# Nanobody substitutions against a Microvirga TfoX C-terminal domain-containing protein

A phenylalanine on a target helix, touched by both CDR1 and CDR2 of the starting nanobody, is the landmark of this binding site. The target is a TfoX C-terminal domain-containing protein from Microvirga, possibly represented here by a single domain. Every structure and binding verdict below comes from computation, not experiment.

Target sequence: MSDAPVETLPGIGPVTQGWLKEAGIRTEGELRTIGGVEAYRRLKFMVPRQVNLNALYALEAALRGCHWLDLPQDVKAALQQQAKTIDEALRRGTAARCAIP

Starting nanobody: QVQLVESGGGLVQAGGSLRLSCAASGFTDEPLLMAWFRRAPGKEREFVAAIMLGVDFTFYTDSVKGRFTISRDHAKNTVSLQMNSLRPEDTAVYYCAARPRGSRRFSFEDNAYWGQGTRVTVSA

Modelled complex:
Amino acid sequence: MSDAPVETLPGIGPVTQGWLKEAGIRTEGELRTIGGVEAYRRLKFMVPRQVNLNALYALEAALRGCHWLDLPQDVKAALQQQAKTIDEALRRGTAARCAIP
Amino acid sequence: QVQLVESGGGLVQAGGSLRLSCAASGFTDEPLLMAWFRRAPGKEREFVAAIMLGVDFTFYTDSVKGRFTISRDHAKNTVSLQMNSLRPEDTAVYYCAARPRGSRRFSFEDNAYWGQGTRVTVSA
Repeated sequence: MSDAPVETLPGIGPVTQGWLKEAGIRTEGELRTIGGVEAYRRLKFMVPRQVNLNALYALEAALRGCHWLDLPQDVKAALQQQAKTIDEALRRGTAARCAIP
Repeated sequence: QVQLVESGGGLVQAGGSLRLSCAASGFTDEPLLMAWFRRAPGKEREFVAAIMLGVDFTFYTDSVKGRFTISRDHAKNTVSLQMNSLRPEDTAVYYCAARPRGSRRFSFEDNAYWGQGTRVTVSA
């Protein structure tokens, strides 16, 4: 597992690098251990209004060593569904103090 | 006004345990997420653990997984950090942070309210 700082990952900009570190993800090895989807969940919960699906695509692409444009369509579709589930969980958590049913 | 008050810090030998508490008051709505950060001498403040209050979701920085547990006590409006198997490298000032709902800044640090910190010293 690489101990390279997340700042060295291609396709992840300075803002997302900062979010990763604030969420306790400082190295490529740490990101690879938890995976892109779990990293996205942490970021979405810590910075919900700024983190979106593009961040998840960028995280997964960085782990695969490719550009996010090169992610296979079936991978993108799966990531989109996982992000939707995470975003819905955040929405339920935010609304859980309000009457939903 | 919002206040976060940490307690439970102290001196402990390596391998020992401590339990930190953070009492939150003054929020209009329950915070979205509460977290512990720490700052060792000469270092930047770093993330330790977080709990998402609405869905009871928790996560940890890699170096504390399996040793630290973040939890909430709804009856006391507090968040706790149980720290087991402490190591000298865990020595730091531990800060409680709370992210309110509806925050708009780009970073967690800028959106959160912060406590004053409680010192933890782990001797070899």

Residues are numbered sequentially along each chain, not by an antibody scheme. Each mutant is compared with the baseline, the best design up to that point.

1. Problem: The binder's E30, in CDR1, only grazes target R97. Does E30S hurt predicted binding? Solution: No, it helps, and E30S joins the baseline. S30 forms a hydrogen bond to the backbone of target C98. A short hydroxyl side chain probably fits against this loop better than the longer glutamate does.

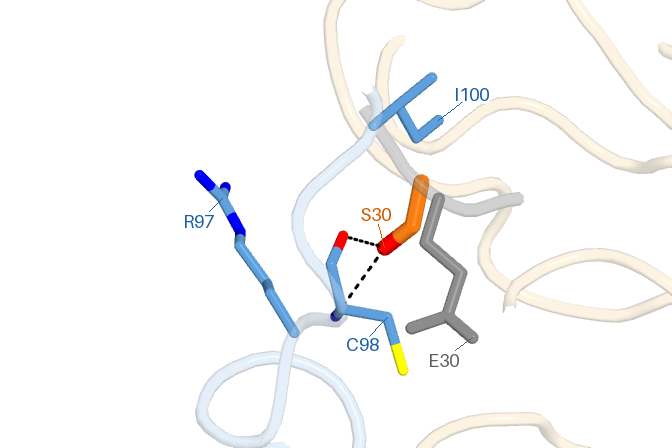
E30S near target R97, C98 and I100, with the old side chain gray, the new one orange and target residues blue. Only one of the repeated predictions is pictured each time, with dashes for its possible hydrogen bonds; the discussion ignores those that don't recur across predictions.

2. Problem: D29, in CDR1, forms a salt bridge with target R97. Is predicted binding impaired by D29L? Solution: Yes, severely, so D29 stays. The mutant has no reliably modelled pose. A pure hydrocarbon side chain may be ill suited to this polar spot, although the contacts do not establish the cause.

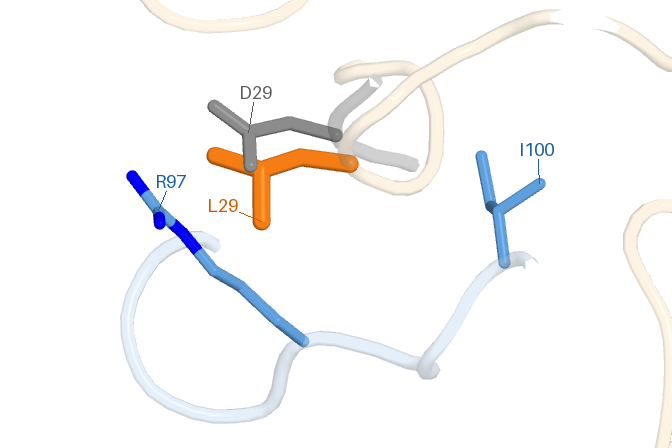
D29L, overlaid on the baseline pose, near target R97 and I100.

3. Problem: M52, in CDR2, lies against target F45, L90 and G93. Which direction does predicted affinity move with M52A? Solution: Upward, and M52A is carried forward alongside E30S. A52 touches only F45, while binder V55 gains contact with F45 and binder P31 with target I100. Binder K65 no longer sits near the like-charged target R42, though binder L33 loses contact with target M46, and binder F59 with target A23. Removing bulk may let CDR2 settle more closely around F45.

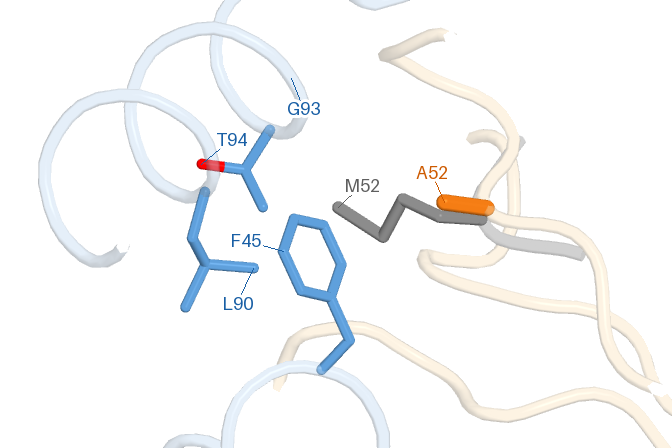
M52A with target F45, L90, G93 and T94.

4. Problem: D29S puts a small, neutral side chain in place of the CDR1 aspartate that pairs with target R97. Would this mutant be preferred over the baseline? Solution: No; neither is predicted to bind better, and the baseline stands. S29 makes no lasting target contact, and framework N77 loses touch with target I100. The salt bridge appears dispensable, at least when a polar residue takes its place.

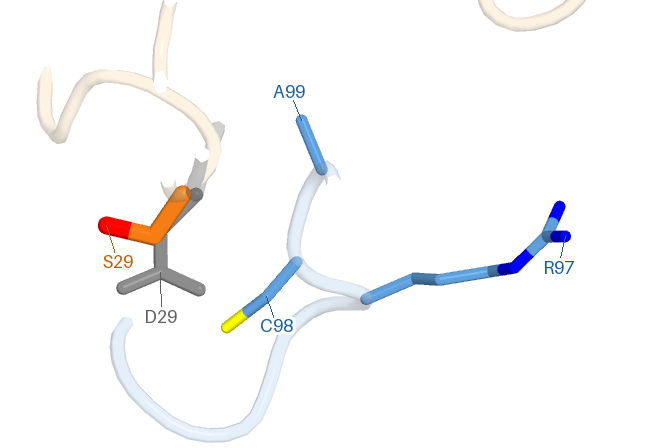
D29S with target R97, C98 and A99.

5. Problem: R101, in CDR3, rests on target T94 and hydrogen-bonds to its backbone, despite the nearby positive charge of target R97. Does R101Y hurt predicted binding? Solution: Yes, badly, and R101 is kept. No dependable model of the complex emerges. A rigid aromatic ring probably cannot reproduce the way a flexible arginine reaches that backbone.

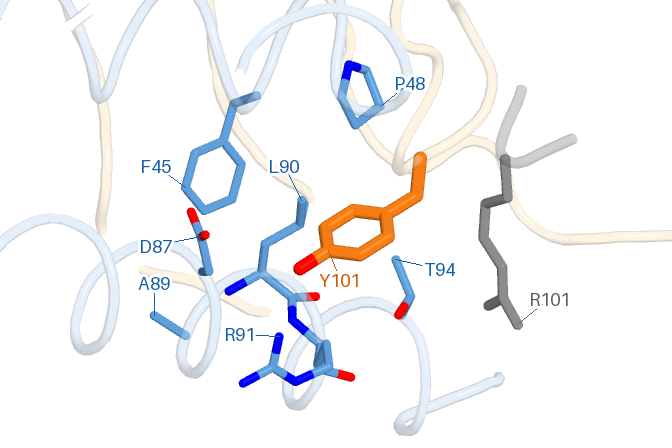
R101Y, overlaid on the baseline pose, with target residues including F45, P48, L90 and T94.

6. Problem: S107, in CDR3, brushes target W19 and E22. Is predicted binding impaired by S107K? Solution: No, it is preserved, but without a gain the baseline is unchanged. K107 skims E22 without forming a salt bridge, and binder P31 and N77 lose contact with target I100. The positive charge seems to be tolerated beside the glutamate while adding little.

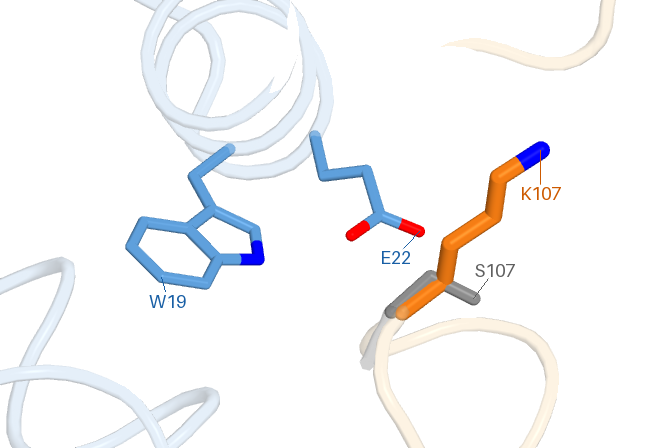
S107K with target W19 and E22.

7. Problem: The side chain of A52, in CDR2, is a lone methyl group, and the residue sits against target F45. Which way does predicted affinity move with A52G? Solution: Sharply downward, so alanine remains. The mutant cannot be placed on the target with confidence. Glycine may leave a gap beside the ring, make the binder's backbone too flexible, or both.

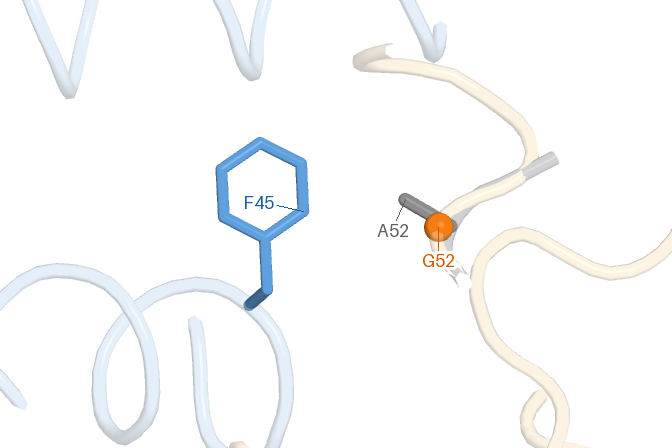
A52G, overlaid on the baseline pose, beside target F45.

8. Problem: R104, in CDR3, lies against the like-charged target R49 and uses its backbone to hydrogen-bond with target Q50. Would R104K be preferred over the baseline? Solution: No; the two are expected to bind about equally, and R104 stays. K104 keeps the same contacts, including the closeness of the positive charges. Lysine likely serves because it is similarly long and flexible, and the hydrogen bond does not involve this side chain.

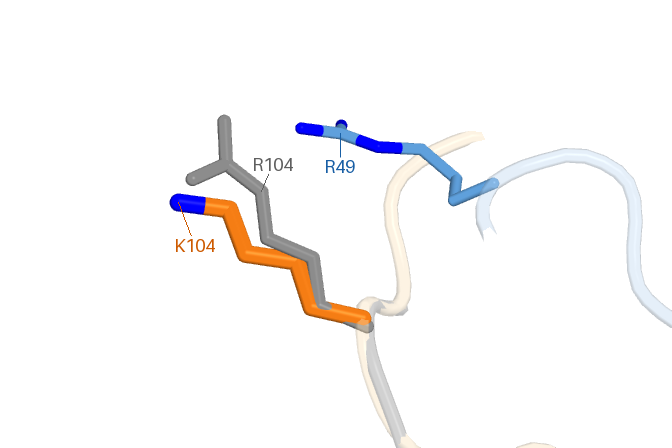
R104K beside target R49.

9. Problem: R101N shortens the CDR3 residue that leans on target T94 and bonds to its backbone, and it removes a positive charge near target R97. Does it hurt predicted binding? Solution: Yes, greatly, and the substitution is dropped. The mutant has no trustworthy pose. Asparagine can donate hydrogen bonds but may fall short of T94. Since tyrosine also fares poorly, arginine's combination of reach and donor groups seems to matter more than the nearby like charge.

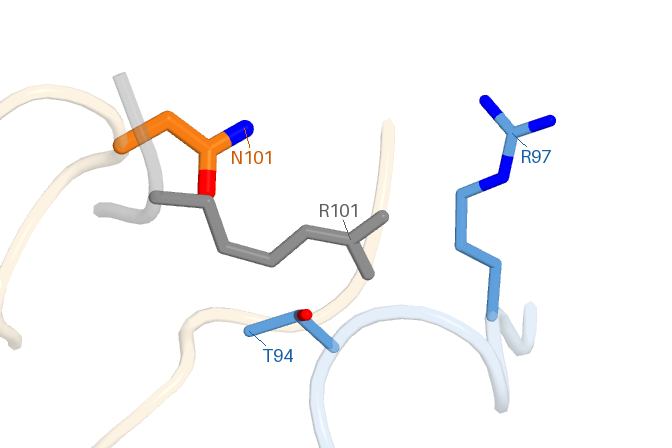
R101N, overlaid on the baseline pose, with target T94 and R97.

10. Problem: V55, in CDR2, makes a hydrophobic contact with target F45. Is predicted binding impaired by V55F? Solution: Yes, heavily, and V55 is retained. How the mutant would sit on the target is uncertain. Aromatic rings can stack favorably, but there is probably too little room for another one beside F45.

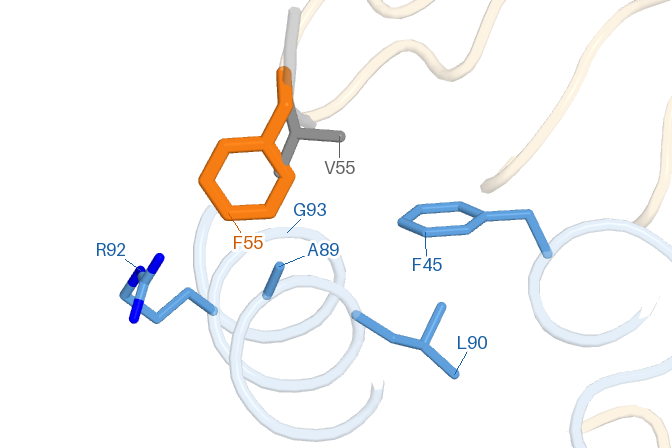
V55F, overlaid on the baseline pose, with target F45, A89, L90, R92 and G93.

11. Problem: F106, in CDR3, rests against target Q50, and its backbone hydrogen-bonds to target W19. Which direction does predicted affinity move with F106W? Solution: It stays about where it is, and so does the baseline. W106 keeps those contacts and adds packing against target V15 and W19, while binder P31 and N77 lose target I100. The local gain may be offset by the losses elsewhere.

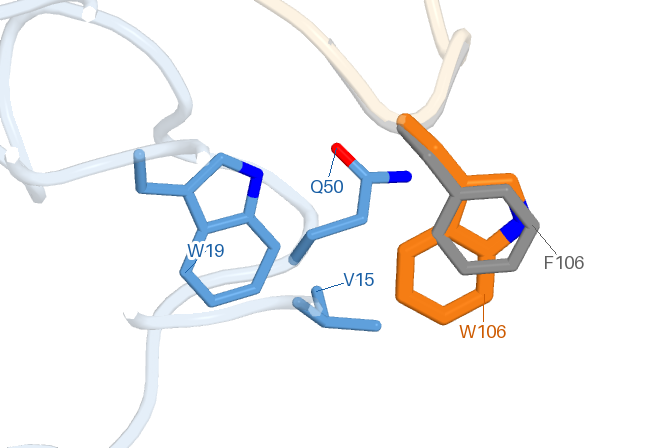
F106W with target V15, W19 and Q50.

12. Problem: V55L lengthens the CDR2 side chain that touches target F45 while keeping it aliphatic. Would this mutant be preferred over the baseline? Solution: No, the baseline is predicted to bind far better and is kept. No convincing complex is modelled. Taken with V55F, this suggests that the position needs valine's compact, beta-branched shape and that hydrophobicity alone is not enough.

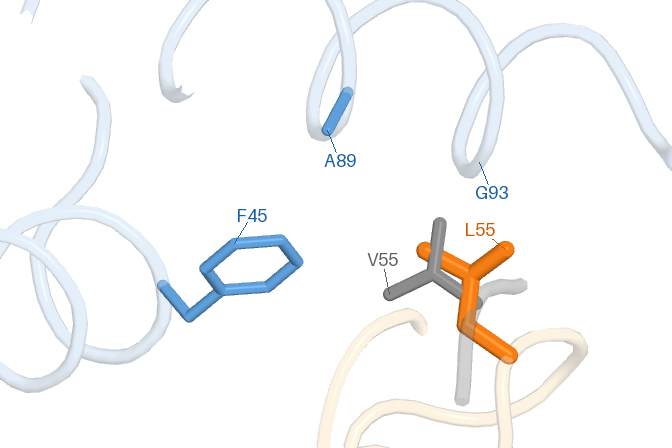
V55L, overlaid on the baseline pose, with target F45, A89 and G93.

13. Problem: L33, in CDR1, also presses against target F45. Does L33E hurt predicted binding? Solution: Yes, by a wide margin, so leucine stays. The mutant's placement is unresolved. The likely cost is stripping water from a carboxylate to set it against a nonpolar ring, while also giving up leucine's hydrophobic contact.

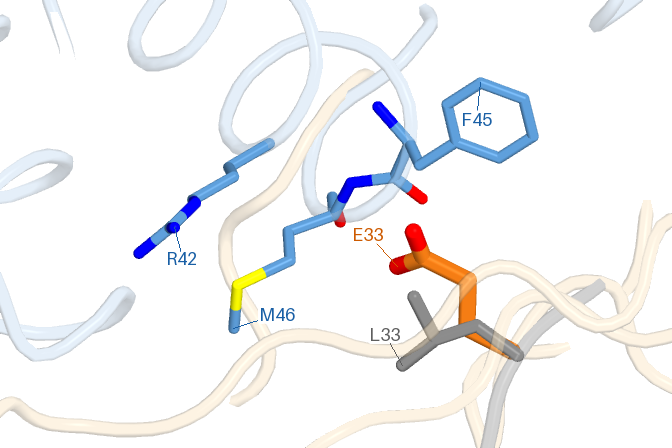
L33E, overlaid on the baseline pose, with target R42, F45 and M46.

14. Problem: D29Y exchanges the CDR1 partner of target R97 for an aromatic ring bearing a hydroxyl. Is predicted binding impaired? Solution: No, it holds about level, and the baseline keeps D29. Y29 makes only glancing contact with target R97, C98 and A99. Aspartate, serine and tyrosine all carry a polar group that leucine lacks, which may be the distinction, though the contacts leave leucine's large drop unexplained.

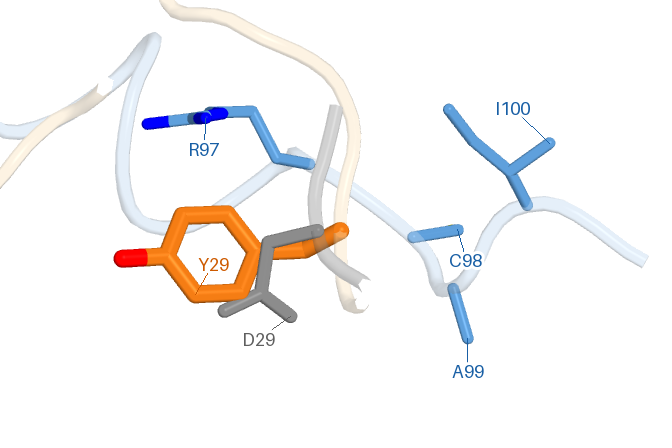
D29Y with target R97, C98, A99 and I100.

15. Problem: L32, in CDR1, nestles among target F45, P48 and L90. Which way does predicted affinity move with L32F? Solution: Downward, and L32 remains. F32 keeps those partners and reaches target T94 as well. However, framework T61 loses its hydrogen bond to the backbone of target G24, and binder K65 again approaches target R42. The larger ring may tilt the nanobody, trading local packing for a poorer framework fit.

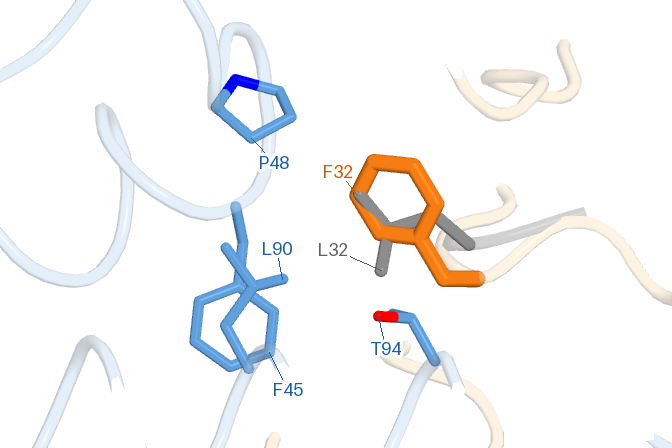
L32F with target F45, P48, L90 and T94.

16. Problem: S107E places a negative charge at the CDR3 position where serine lightly touches target W19 and E22. Would this mutant be preferred over the baseline? Solution: No, the baseline is expected to bind much better and stands. The mutant yields no reliable pose. Repulsion from E22, which already has binder E109 nearby, is a plausible reason, and it fits the tolerance for the long but positive lysine.

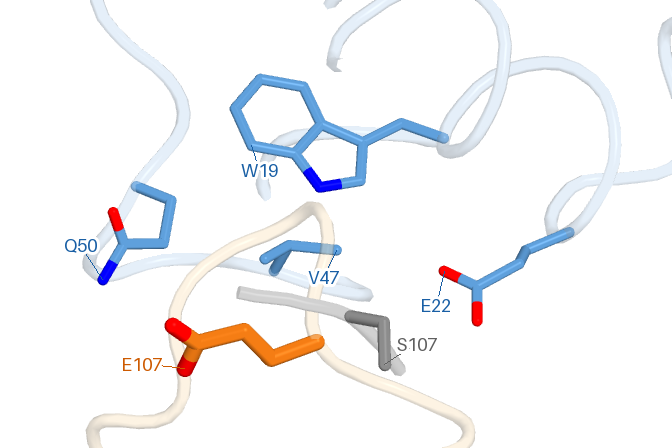
S107E, overlaid on the baseline pose, with target W19, E22, V47 and Q50.

17. Problem: R104W puts an uncharged indole in place of the CDR3 arginine that lies against target R49 and makes a backbone hydrogen bond to target Q50. Does it hurt predicted binding? Solution: Yes, severely, and R104 is retained. The bound arrangement cannot be modelled with confidence. Because lysine is tolerated, the trouble may be tryptophan's rigid bulk, which would outweigh any relief of charge repulsion.

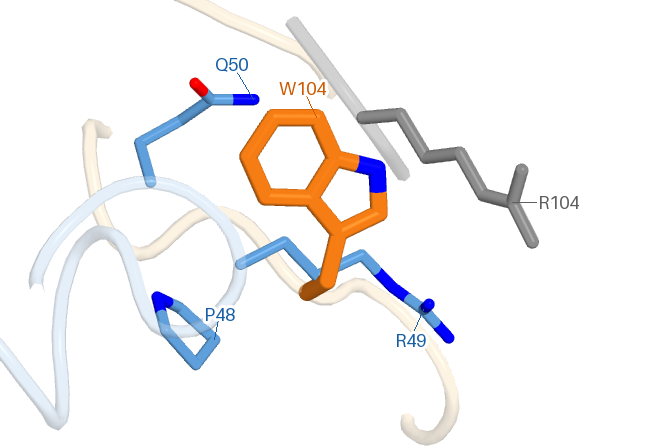
R104W, overlaid on the baseline pose, with target P48, R49 and Q50.

The best design in the series carries E30S and M52A. It ranks far above the starting nanobody, and its interface is predicted with confidence.

Final nanobody: QVQLVESGGGLVQAGGSLRLSCAASGFTDSPLLMAWFRRAPGKEREFVAAIALGVDFTFYTDSVKGRFTISRDHAKNTVSLQMNSLRPEDTAVYYCAARPRGSRRFSFEDNAYWGQGTRVTVSA

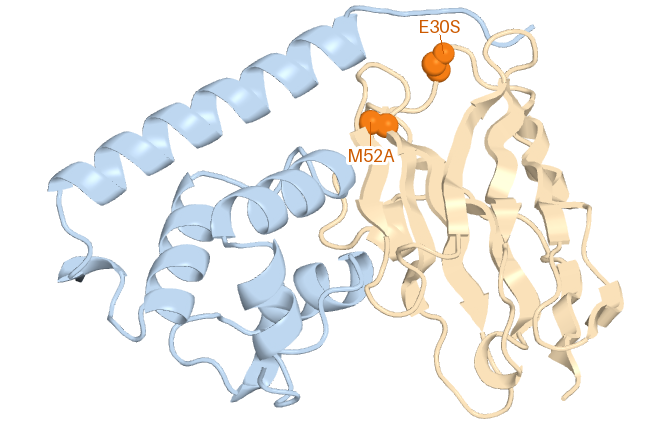
The whole final complex, with the target pale blue, the binder pale orange and the side chains changed by E30S and M52A as orange spheres.

Against this target, the predictions favor a closely fitted hydrophobic cluster around target F45, built from binder L32, L33, A52, V55 and F57. Size matters here. Alanine is preferred to both methionine and glycine at 52, valine to leucine and phenylalanine at 55, and leucine to phenylalanine at 32. Binder F47, F59 and F108 cover the neighboring target M46, binder R99 bonds to its backbone, and framework E46 and T61 engage target R26 and G24, although no mutant tests these contacts directly.

Around that cluster, the predictions favor side chains that can hydrogen-bond to the target's backbone: a short serine at binder position 30 for C98, and a long arginine at 101 for T94. Other binder positions allow some choice, with aspartate, serine or tyrosine at 29, arginine or lysine at 104, phenylalanine or tryptophan at 106, and serine or lysine at 107. The predictions argue against added bulk or a carboxylate beside target F45, glycine at 52, leucine at 29, tyrosine or asparagine at 101, tryptophan at 104, and glutamate at 107 next to target E22.